Interviewer: Which surface of the target does this binder cover?

Designer: A patch of helices and adjoining loops on the antitoxin HicB from Fibrobacter. The binder is an antibody Fv.

Interviewer: The target sequence is: MYYTAKLTKEKDGGYSVSFPDLDGCFTQGDTLEEALAMANEAMELTLEDVFDGDPLPECKTKANEKKGLYRIDVDPELAIALQVAAARGKVPQATVAREMGMTKQAYQRLEDPKANLSVKMLKRIAESMGKRLEVQFV

The starting antibody is: VH: EVKLEESGGGLVQPGRSMKLSCVASGFSFNNSRMNWVRQSPEKGLEWIAQIEKDDDDIETYYSDSVKGRFTISRDDSKSSVYLQMKNLRSEDMGIYYCTWKKDADANWGQGTSVTVSS VL: DVVMTQTPLSLPVSLGDQASISCRSSQSSQYKNAYLFLHWYLQKPGQSPKLLIHRVSNRVSGVPDRFSGSGSGTDFTLKISRVEAEDLGVYFCSQILEYGTTFGGGTKLELK

Predicted starting complex, target first:
Amino acid sequence: MYYTAKLTKEKDGGYSVSFPDLDGCFTQGDTLEEALAMANEAMELTLEDVFDGDPLPECKTKANEKKGLYRIDVDPELAIALQVAAARGKVPQATVAREMGMTKQAYQRLEDPKANLSVKMLKRIAESMGKRLEVQFV
Amino acid sequence: EVKLEESGGGLVQPGRSMKLSCVASGFSFNNSRMNWVRQSPEKGLEWIAQIEKDDDDIETYYSDSVKGRFTISRDDSKSSVYLQMKNLRSEDMGIYYCTWKKDADANWGQGTSVTVSS
Amino acid sequence: DVVMTQTPLSLPVSLGDQASISCRSSQSSQYKNAYLFLHWYLQKPGQSPKLLIHRVSNRVSGVPDRFSGSGSGTDFTLKISRVEAEDLGVYFCSQILEYGTTFGGGTKLELK
């Protein structure tokens, strides 16, 4: 799971950063390395809206460093949490918790990127939302 | 092997109080979610109250029809849930079920009958 | 404030007939995808309700395959392909909400 950052070198030095597939996601850095780190932070902040029920943005833009298009990877733990939240959509966490027979607070901890989720728990979450769990190493 | 056993129903005069009990077994009662649902001929099945506990945090929820009059509570040492009903009305008459659900595992007790005679 | 409307209220049948019971949710647009938490219960005389179908279409263990559930959005159907005597009783749909559960008014499946 990744999104593509567009880095544009400025006349005064440094880089401006935008994401073709993430509306309103902008940042900047003084070096290429700093701009890429800031791109990752801006991406993660923009993706927080998914936990509030927004859909997971589609990545439509392929990386091409010759065109200033850089791949910004989503941390796998965050990517799992985002996909769980996206599958839930605008359904309240309390509603899913009631269906699964757990407290709202217990369910909220499952959507925390720092959660240590078992494969069994991920499967149970997917099934509650009418989804199949598939796992790949790429 | 989940079992839910309600008790404490019976005949009560309007305006009086009654306390229902439910004893649960066959699942981890600690950090559980328990409900009361009533059934009447006129209104059918109606959710009444829920209690959940997450560690030391206890949260309760009530339907608008009973809010302020009914209190749900629990005693984890007895694996029990209670429904304290105050200022009973004729529309509170019915069979009261204690319920628990986890995915496809949905369990209802046999119910306890509450009759409010005028 | 979600209302579950079941039709018909009474469904007279002969044994061996196909039966179809409808349930409609008034759920707000905010909860469009919450239709997955729609369940069907059967209550036989003198018994408490028992879960028959969960999450629209999934039969609970031990439920015969003559029972099928379908639907999406706000409209749901329970079908019985060949009614048997043990299928008689009152059928309820239900939907789990943020703050509780709402139930349909019931459909009594009974002999003609």

How should we read the results?

Designer: Structures and binding changes alike are computed, not measured, and reflect a model's view of each variant's interface. H: and L: mark the antibody's heavy and light chains, each numbered sequentially, and target residues have no prefix. Each step is made on the running best and compared with it.

Interviewer: What does H:D54L do?

Designer: H:D54, in CDR-H2, forms a salt bridge with R109, hydrogen-bonds to T103 and the A106 backbone, and rests against Q105. With leucine, predicted binding is greatly reduced. No reliable pose emerges, probably because a hydrocarbon side chain can replace none of those polar bonds.

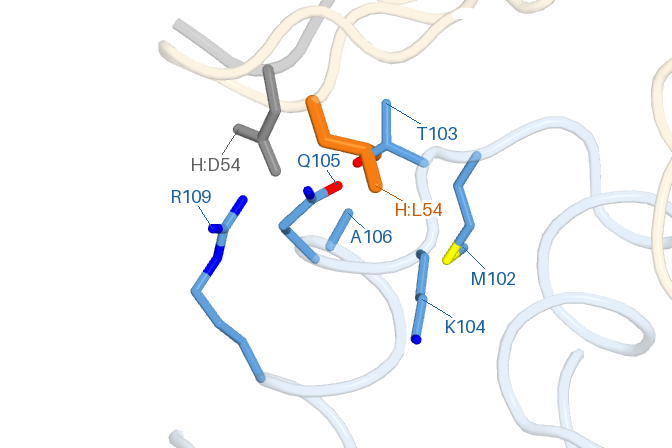
H:D54L is overlaid on the earlier pose near T103, Q105, A106 and R109, with the old side chain gray, the new one orange and target residues blue. Dashes in these pictures mark polar contacts in a single prediction; only those that persist from model to model count as bonds in the text.

Interviewer: And L:H39R?

Designer: This CDR-L1 histidine hydrogen-bonds to E99. The variant is predicted to bind far worse, and its placement is uncertain. Arginine could pair with glutamate in principle, but it may be too long for this spot.

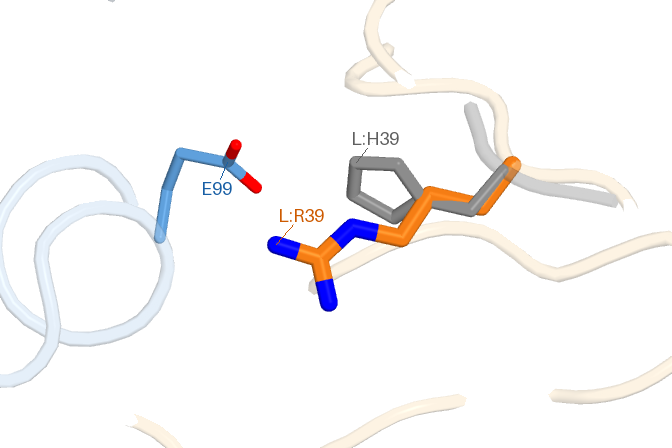
L:H39R is laid onto the earlier pose beside E99.

Interviewer: What about H:Q50W with H:D54T?

Designer: H:Q50, in CDR-H2, hydrogen-bonds to R98, while H:D54 holds its network between T103 and R109. The pair is predicted to destabilize the complex, and gives no dependable pose. Tryptophan may crowd R98, and threonine lacks the charge to pair with R109, but their effects can't be separated.

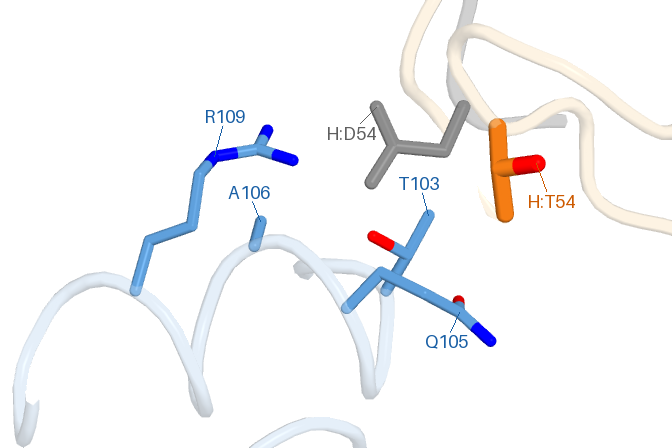
H:D54T is shown with T103, Q105, A106 and R109.

Interviewer: How does L:L97N fare?

Designer: The leucine, in CDR-L3, only grazes T95 and R98. Predicted binding is improved, making this the running best. The backbone of L:N97 now hydrogen-bonds to R98, while L:E98 loses its own backbone bond there. L:Y31 shifts from P92 to V91, and H:D103 loses a backbone bond with E99. Since the new bond uses the main chain, asparagine may help by letting the loop settle differently.

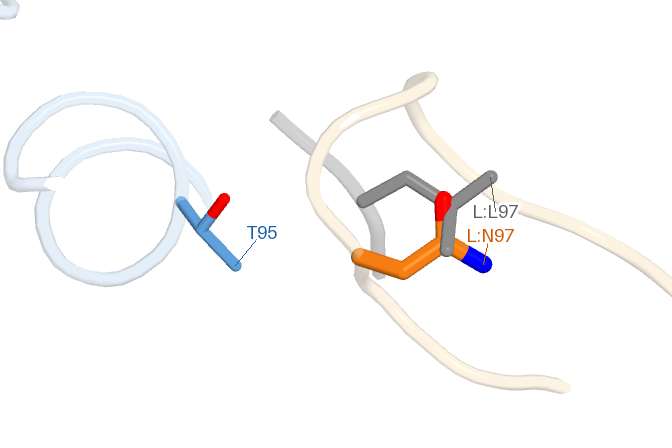
L:L97N appears next to T95.

Interviewer: What happens with L:F37K?

Designer: This CDR-L1 ring lies against T95, V96 and E99. By the model, the variant is much less likely to bind, and it has no clear pose. A possible charge pair with E99 apparently can't replace a broad, nonpolar face against the helix.

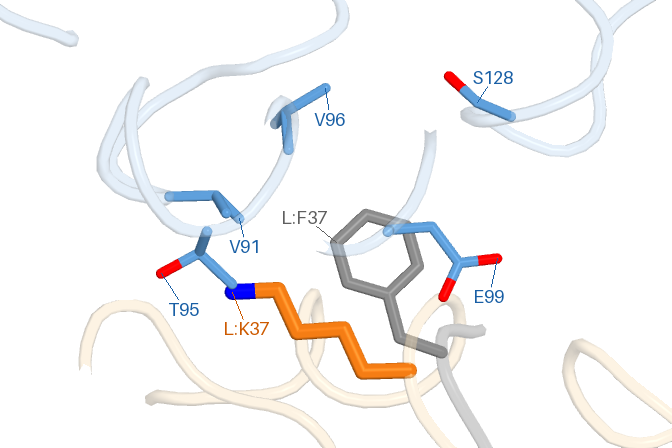
L:F37K is superimposed on the earlier pose near T95, V96 and E99.

Interviewer: And L:N33H together with L:R55S?

Designer: L:N33, in CDR-L1, brushes A87 and M129. L:R55, in CDR-L2, makes a salt bridge with E99 and leans on S128. Predicted binding falls sharply, with no trustworthy pose. Losing the salt bridge is a plausible cause, though this step doesn't isolate it.

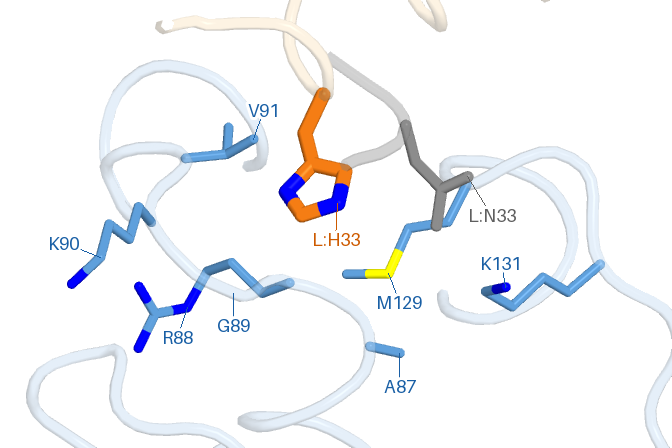
L:N33H is shown near A87, R88 and M129.

Interviewer: What comes of H:K102F with L:E98Y?

Designer: H:K102, in CDR-H3, touches R124 despite their like charges, and L:E98, in CDR-L3, lightly meets P92, T95 and R98. The pair is predicted to destabilize the complex severely. The new contacts are unresolved. Either ring might fit poorly, or the acid near R98 might be missed.

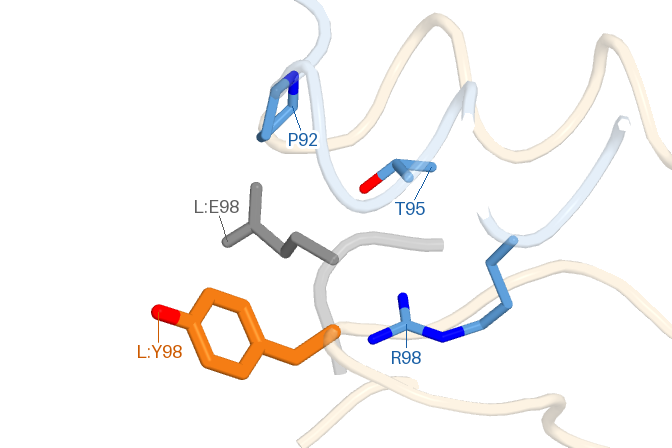
L:E98Y is overlaid on the earlier pose by P92, T95 and R98.

Interviewer: What about H:D57N with L:Y35S?

Designer: Neither H:D57 in CDR-H2 nor L:Y35 in CDR-L1 keeps a steady contact with the target. The variant is predicted to bind better, so both mutations join the running best. H:N57 meets Q105 with a hydrogen bond, while L:S35 still makes no lasting contact. H:D103 gains a backbone bond with M100 but loses its packing against R124, and L:A34 replaces L:Y31 against V91. Pairing two amides at Q105 may help, but neither mutation can take sole credit.

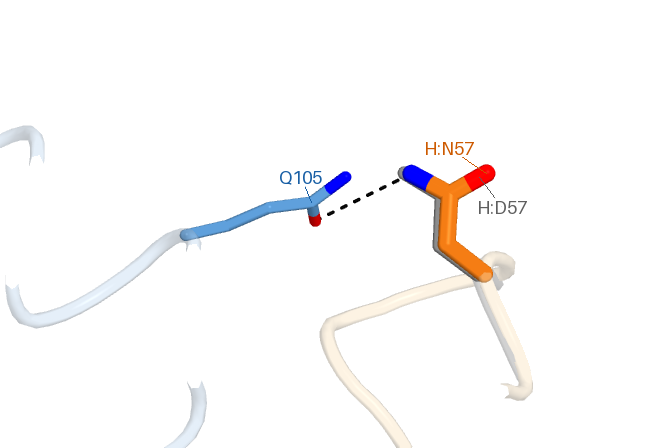
H:D57N is drawn with Q105.

Interviewer: And H:R33K with H:N57P?

Designer: H:R33, in CDR-H1, lies against the similarly charged R98 and hydrogen-bonds to the M102 backbone. H:N57 has its bond to Q105. Predicted binding is greatly reduced, and no firm pose results. Lysine keeps the repulsion and may miss M102, while proline removes the amide and may distort the loop. Either could be responsible.

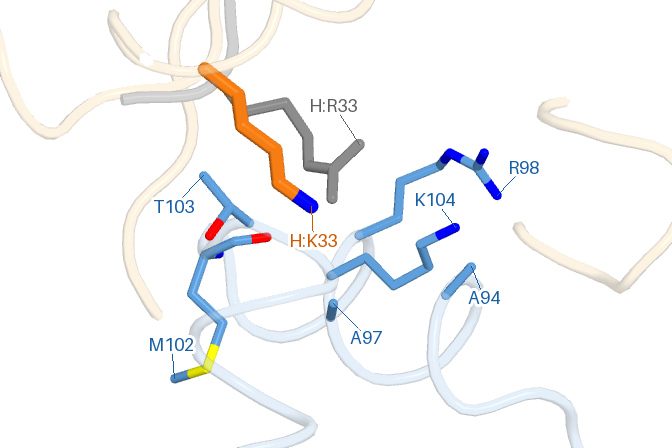
H:R33K is laid onto the earlier pose near R98 and M102.

Interviewer: What does the reversal L:N97L do?

Designer: L:N97 has that backbone bond to R98. With leucine restored, the design is predicted to bind far worse. The bond disappears, the H:D103 backbone switches from M100 back to E99, and L:A34 leaves V91. This suggests that asparagine influences how several loops sit, and it stays.

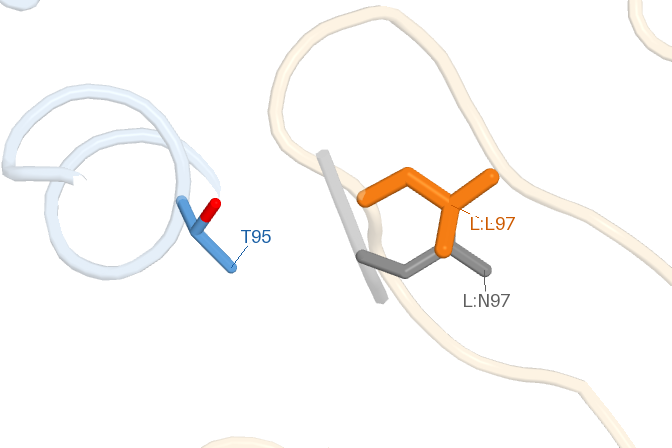
L:N97L appears beside T95.

Interviewer: How about L:R55S alone?

Designer: The arginine still pairs with E99 and touches S128. Serine makes binding far less likely, by the model, and leaves the pose undefined. This mutation is therefore damaging even without L:N33H, presumably because serine has neither the reach nor the charge for E99.

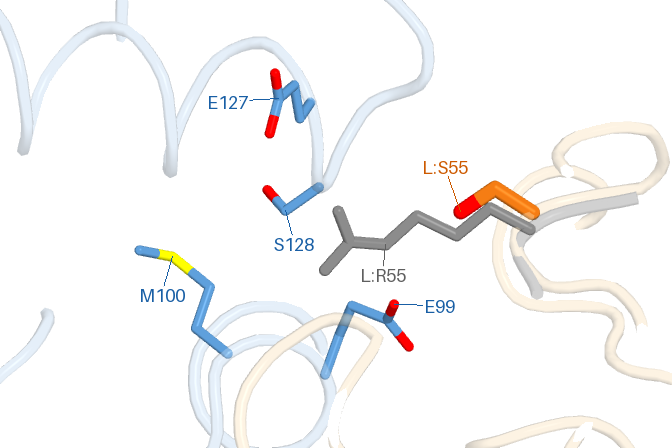
L:R55S is shown with E99, M100, E127 and S128.

Interviewer: And H:D54H with L:N33M?

Designer: H:D54 retains its polar network, including R109, and L:N33 now hydrogen-bonds to the A87 backbone. Predicted binding drops steeply. There is no reliable pose to inspect, but histidine removes the negative charge and methionine removes the amide, so both sites may suffer.

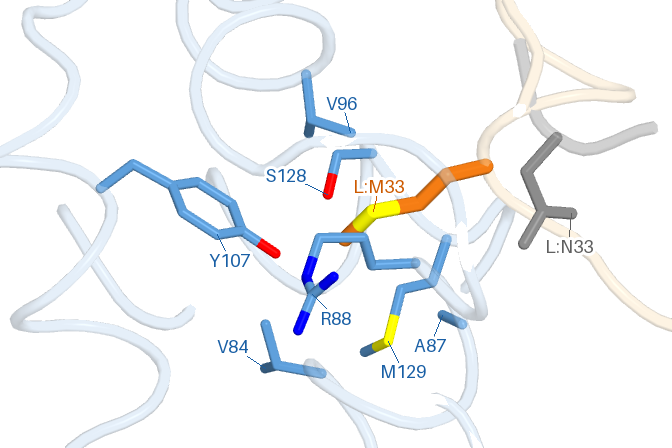
L:N33M is drawn near A87, R88 and M129.

Interviewer: What does L:R55H give?

Designer: It again replaces the arginine that touches E99 and S128. The mutation is predicted to destabilize the complex greatly. Histidine hydrogen-bonds to E99 and the S128 backbone, but makes no salt bridge. Elsewhere, H:E59 replaces H:N57 at Q105, and L:L36 leaves M129. Taken with serine, this suggests that the position needs a positive charge as well as contact.

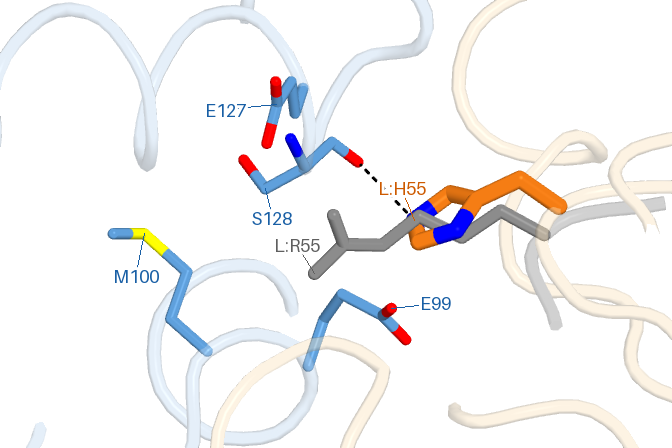
L:R55H appears with E99, M100, E127 and S128.

Interviewer: And L:F37R?

Designer: The phenylalanine still covers T95, V96 and E99. Arginine is predicted to bind much worse, with no settled pose. As with lysine, a flexible, charged chain seems a poor substitute for the ring.

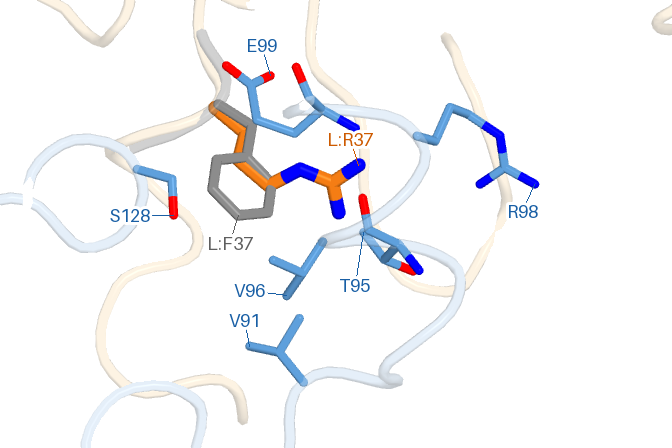
L:F37R is superimposed on the earlier pose by T95, V96 and E99.

Interviewer: What happens with H:E52P?

Designer: H:E52, in CDR-H2, rests on T103 and hydrogen-bonds to the K104 backbone. Predicted binding is sharply reduced, and the placement is unclear. Proline's side chain can't accept that bond, and it may also bend the loop carrying H:D54.

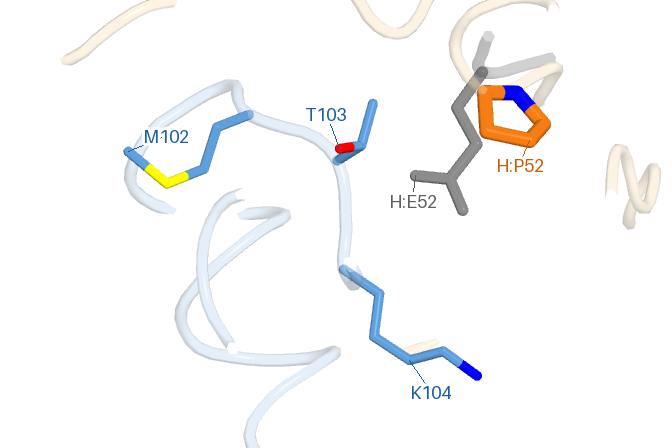
H:E52P is overlaid on the earlier pose near M102, T103 and K104.

Interviewer: And H:E52K?

Designer: It replaces the same glutamate at T103 and K104. By the model, this variant is far less likely to bind, again without a dependable pose. Lysine reverses the charge beside a basic stretch. Like proline, it can't accept a bond from a backbone NH, which may explain both results.

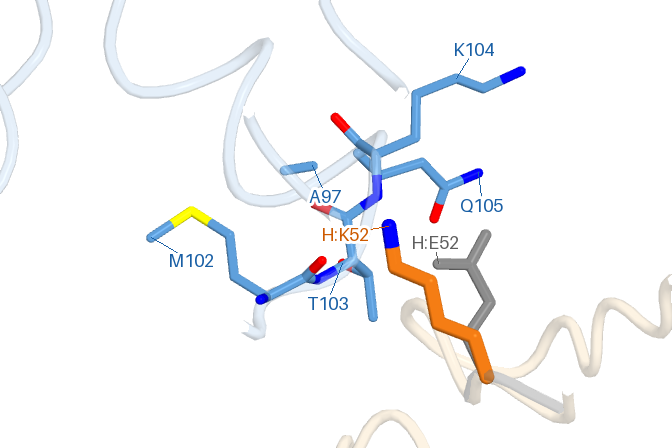
H:E52K is laid onto the earlier pose beside T103, K104 and Q105.

Interviewer: What about H:R33M?

Designer: H:R33 still bonds to the M102 backbone while pressing its positive charge against R98. Methionine is predicted to stabilize the complex and enters the running best. It gives up the hydrogen bond but nestles against R98 and G101, and H:K101 in CDR-H3 gains packing against E99. The likely benefit is keeping a long side chain there without the repulsion.

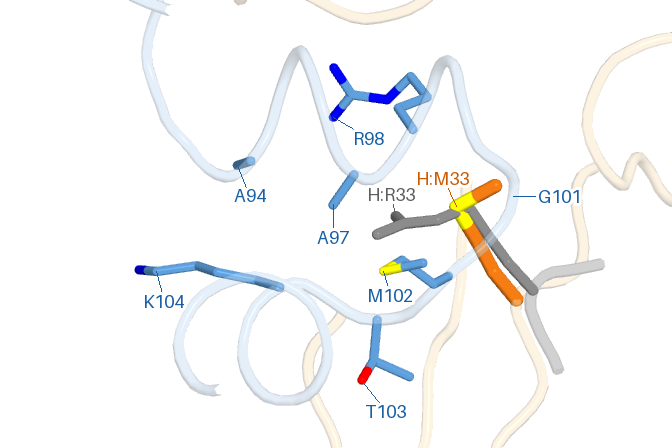
H:R33M is shown with R98, G101 and M102.

Interviewer: Which design is best overall?

Designer: The one carrying H:R33M, H:D57N, L:Y35S and L:L97N. It is predicted to bind far better than the start, though confidence in its modelled interface is moderate.

Its sequence is: VH: EVKLEESGGGLVQPGRSMKLSCVASGFSFNNSMMNWVRQSPEKGLEWIAQIEKDDDNIETYYSDSVKGRFTISRDDSKSSVYLQMKNLRSEDMGIYYCTWKKDADANWGQGTSVTVSS VL: DVVMTQTPLSLPVSLGDQASISCRSSQSSQYKNASLFLHWYLQKPGQSPKLLIHRVSNRVSGVPDRFSGSGSGTDFTLKISRVEAEDLGVYFCSQINEYGTTFGGGTKLELK

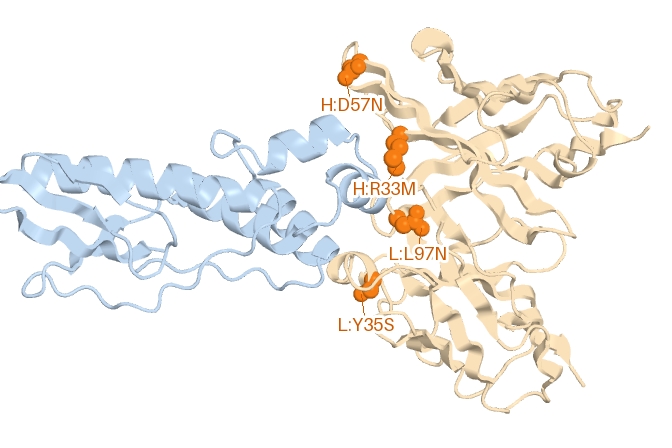
The whole final complex has the target in pale blue and the binder in pale orange, with side chains that differ from the start as orange spheres.

Interviewer: So what does this target want from a binder?

Designer: The predictions favor surrounding E99 with positive charge from L:R55 and H:K101, a hydrogen bond from L:H39, and the L:F37 ring, which also covers T95 and V96. Neighboring R98 appears to suit neutral partners: methionine at H:33, the H:Q50 amide, and the backbone of an asparagine at L:97. From T103 to R109, they favor acids at H:52 and H:54, and possibly an amide at H:57.

They disfavor removing those acids, exchanging the ring for a basic chain, or replacing L:R55 with a shorter, neutral residue. Charge seems to need the right geometry too, since adding a basic side chain near E99 at either L:37 or L:39 greatly reduces predicted binding.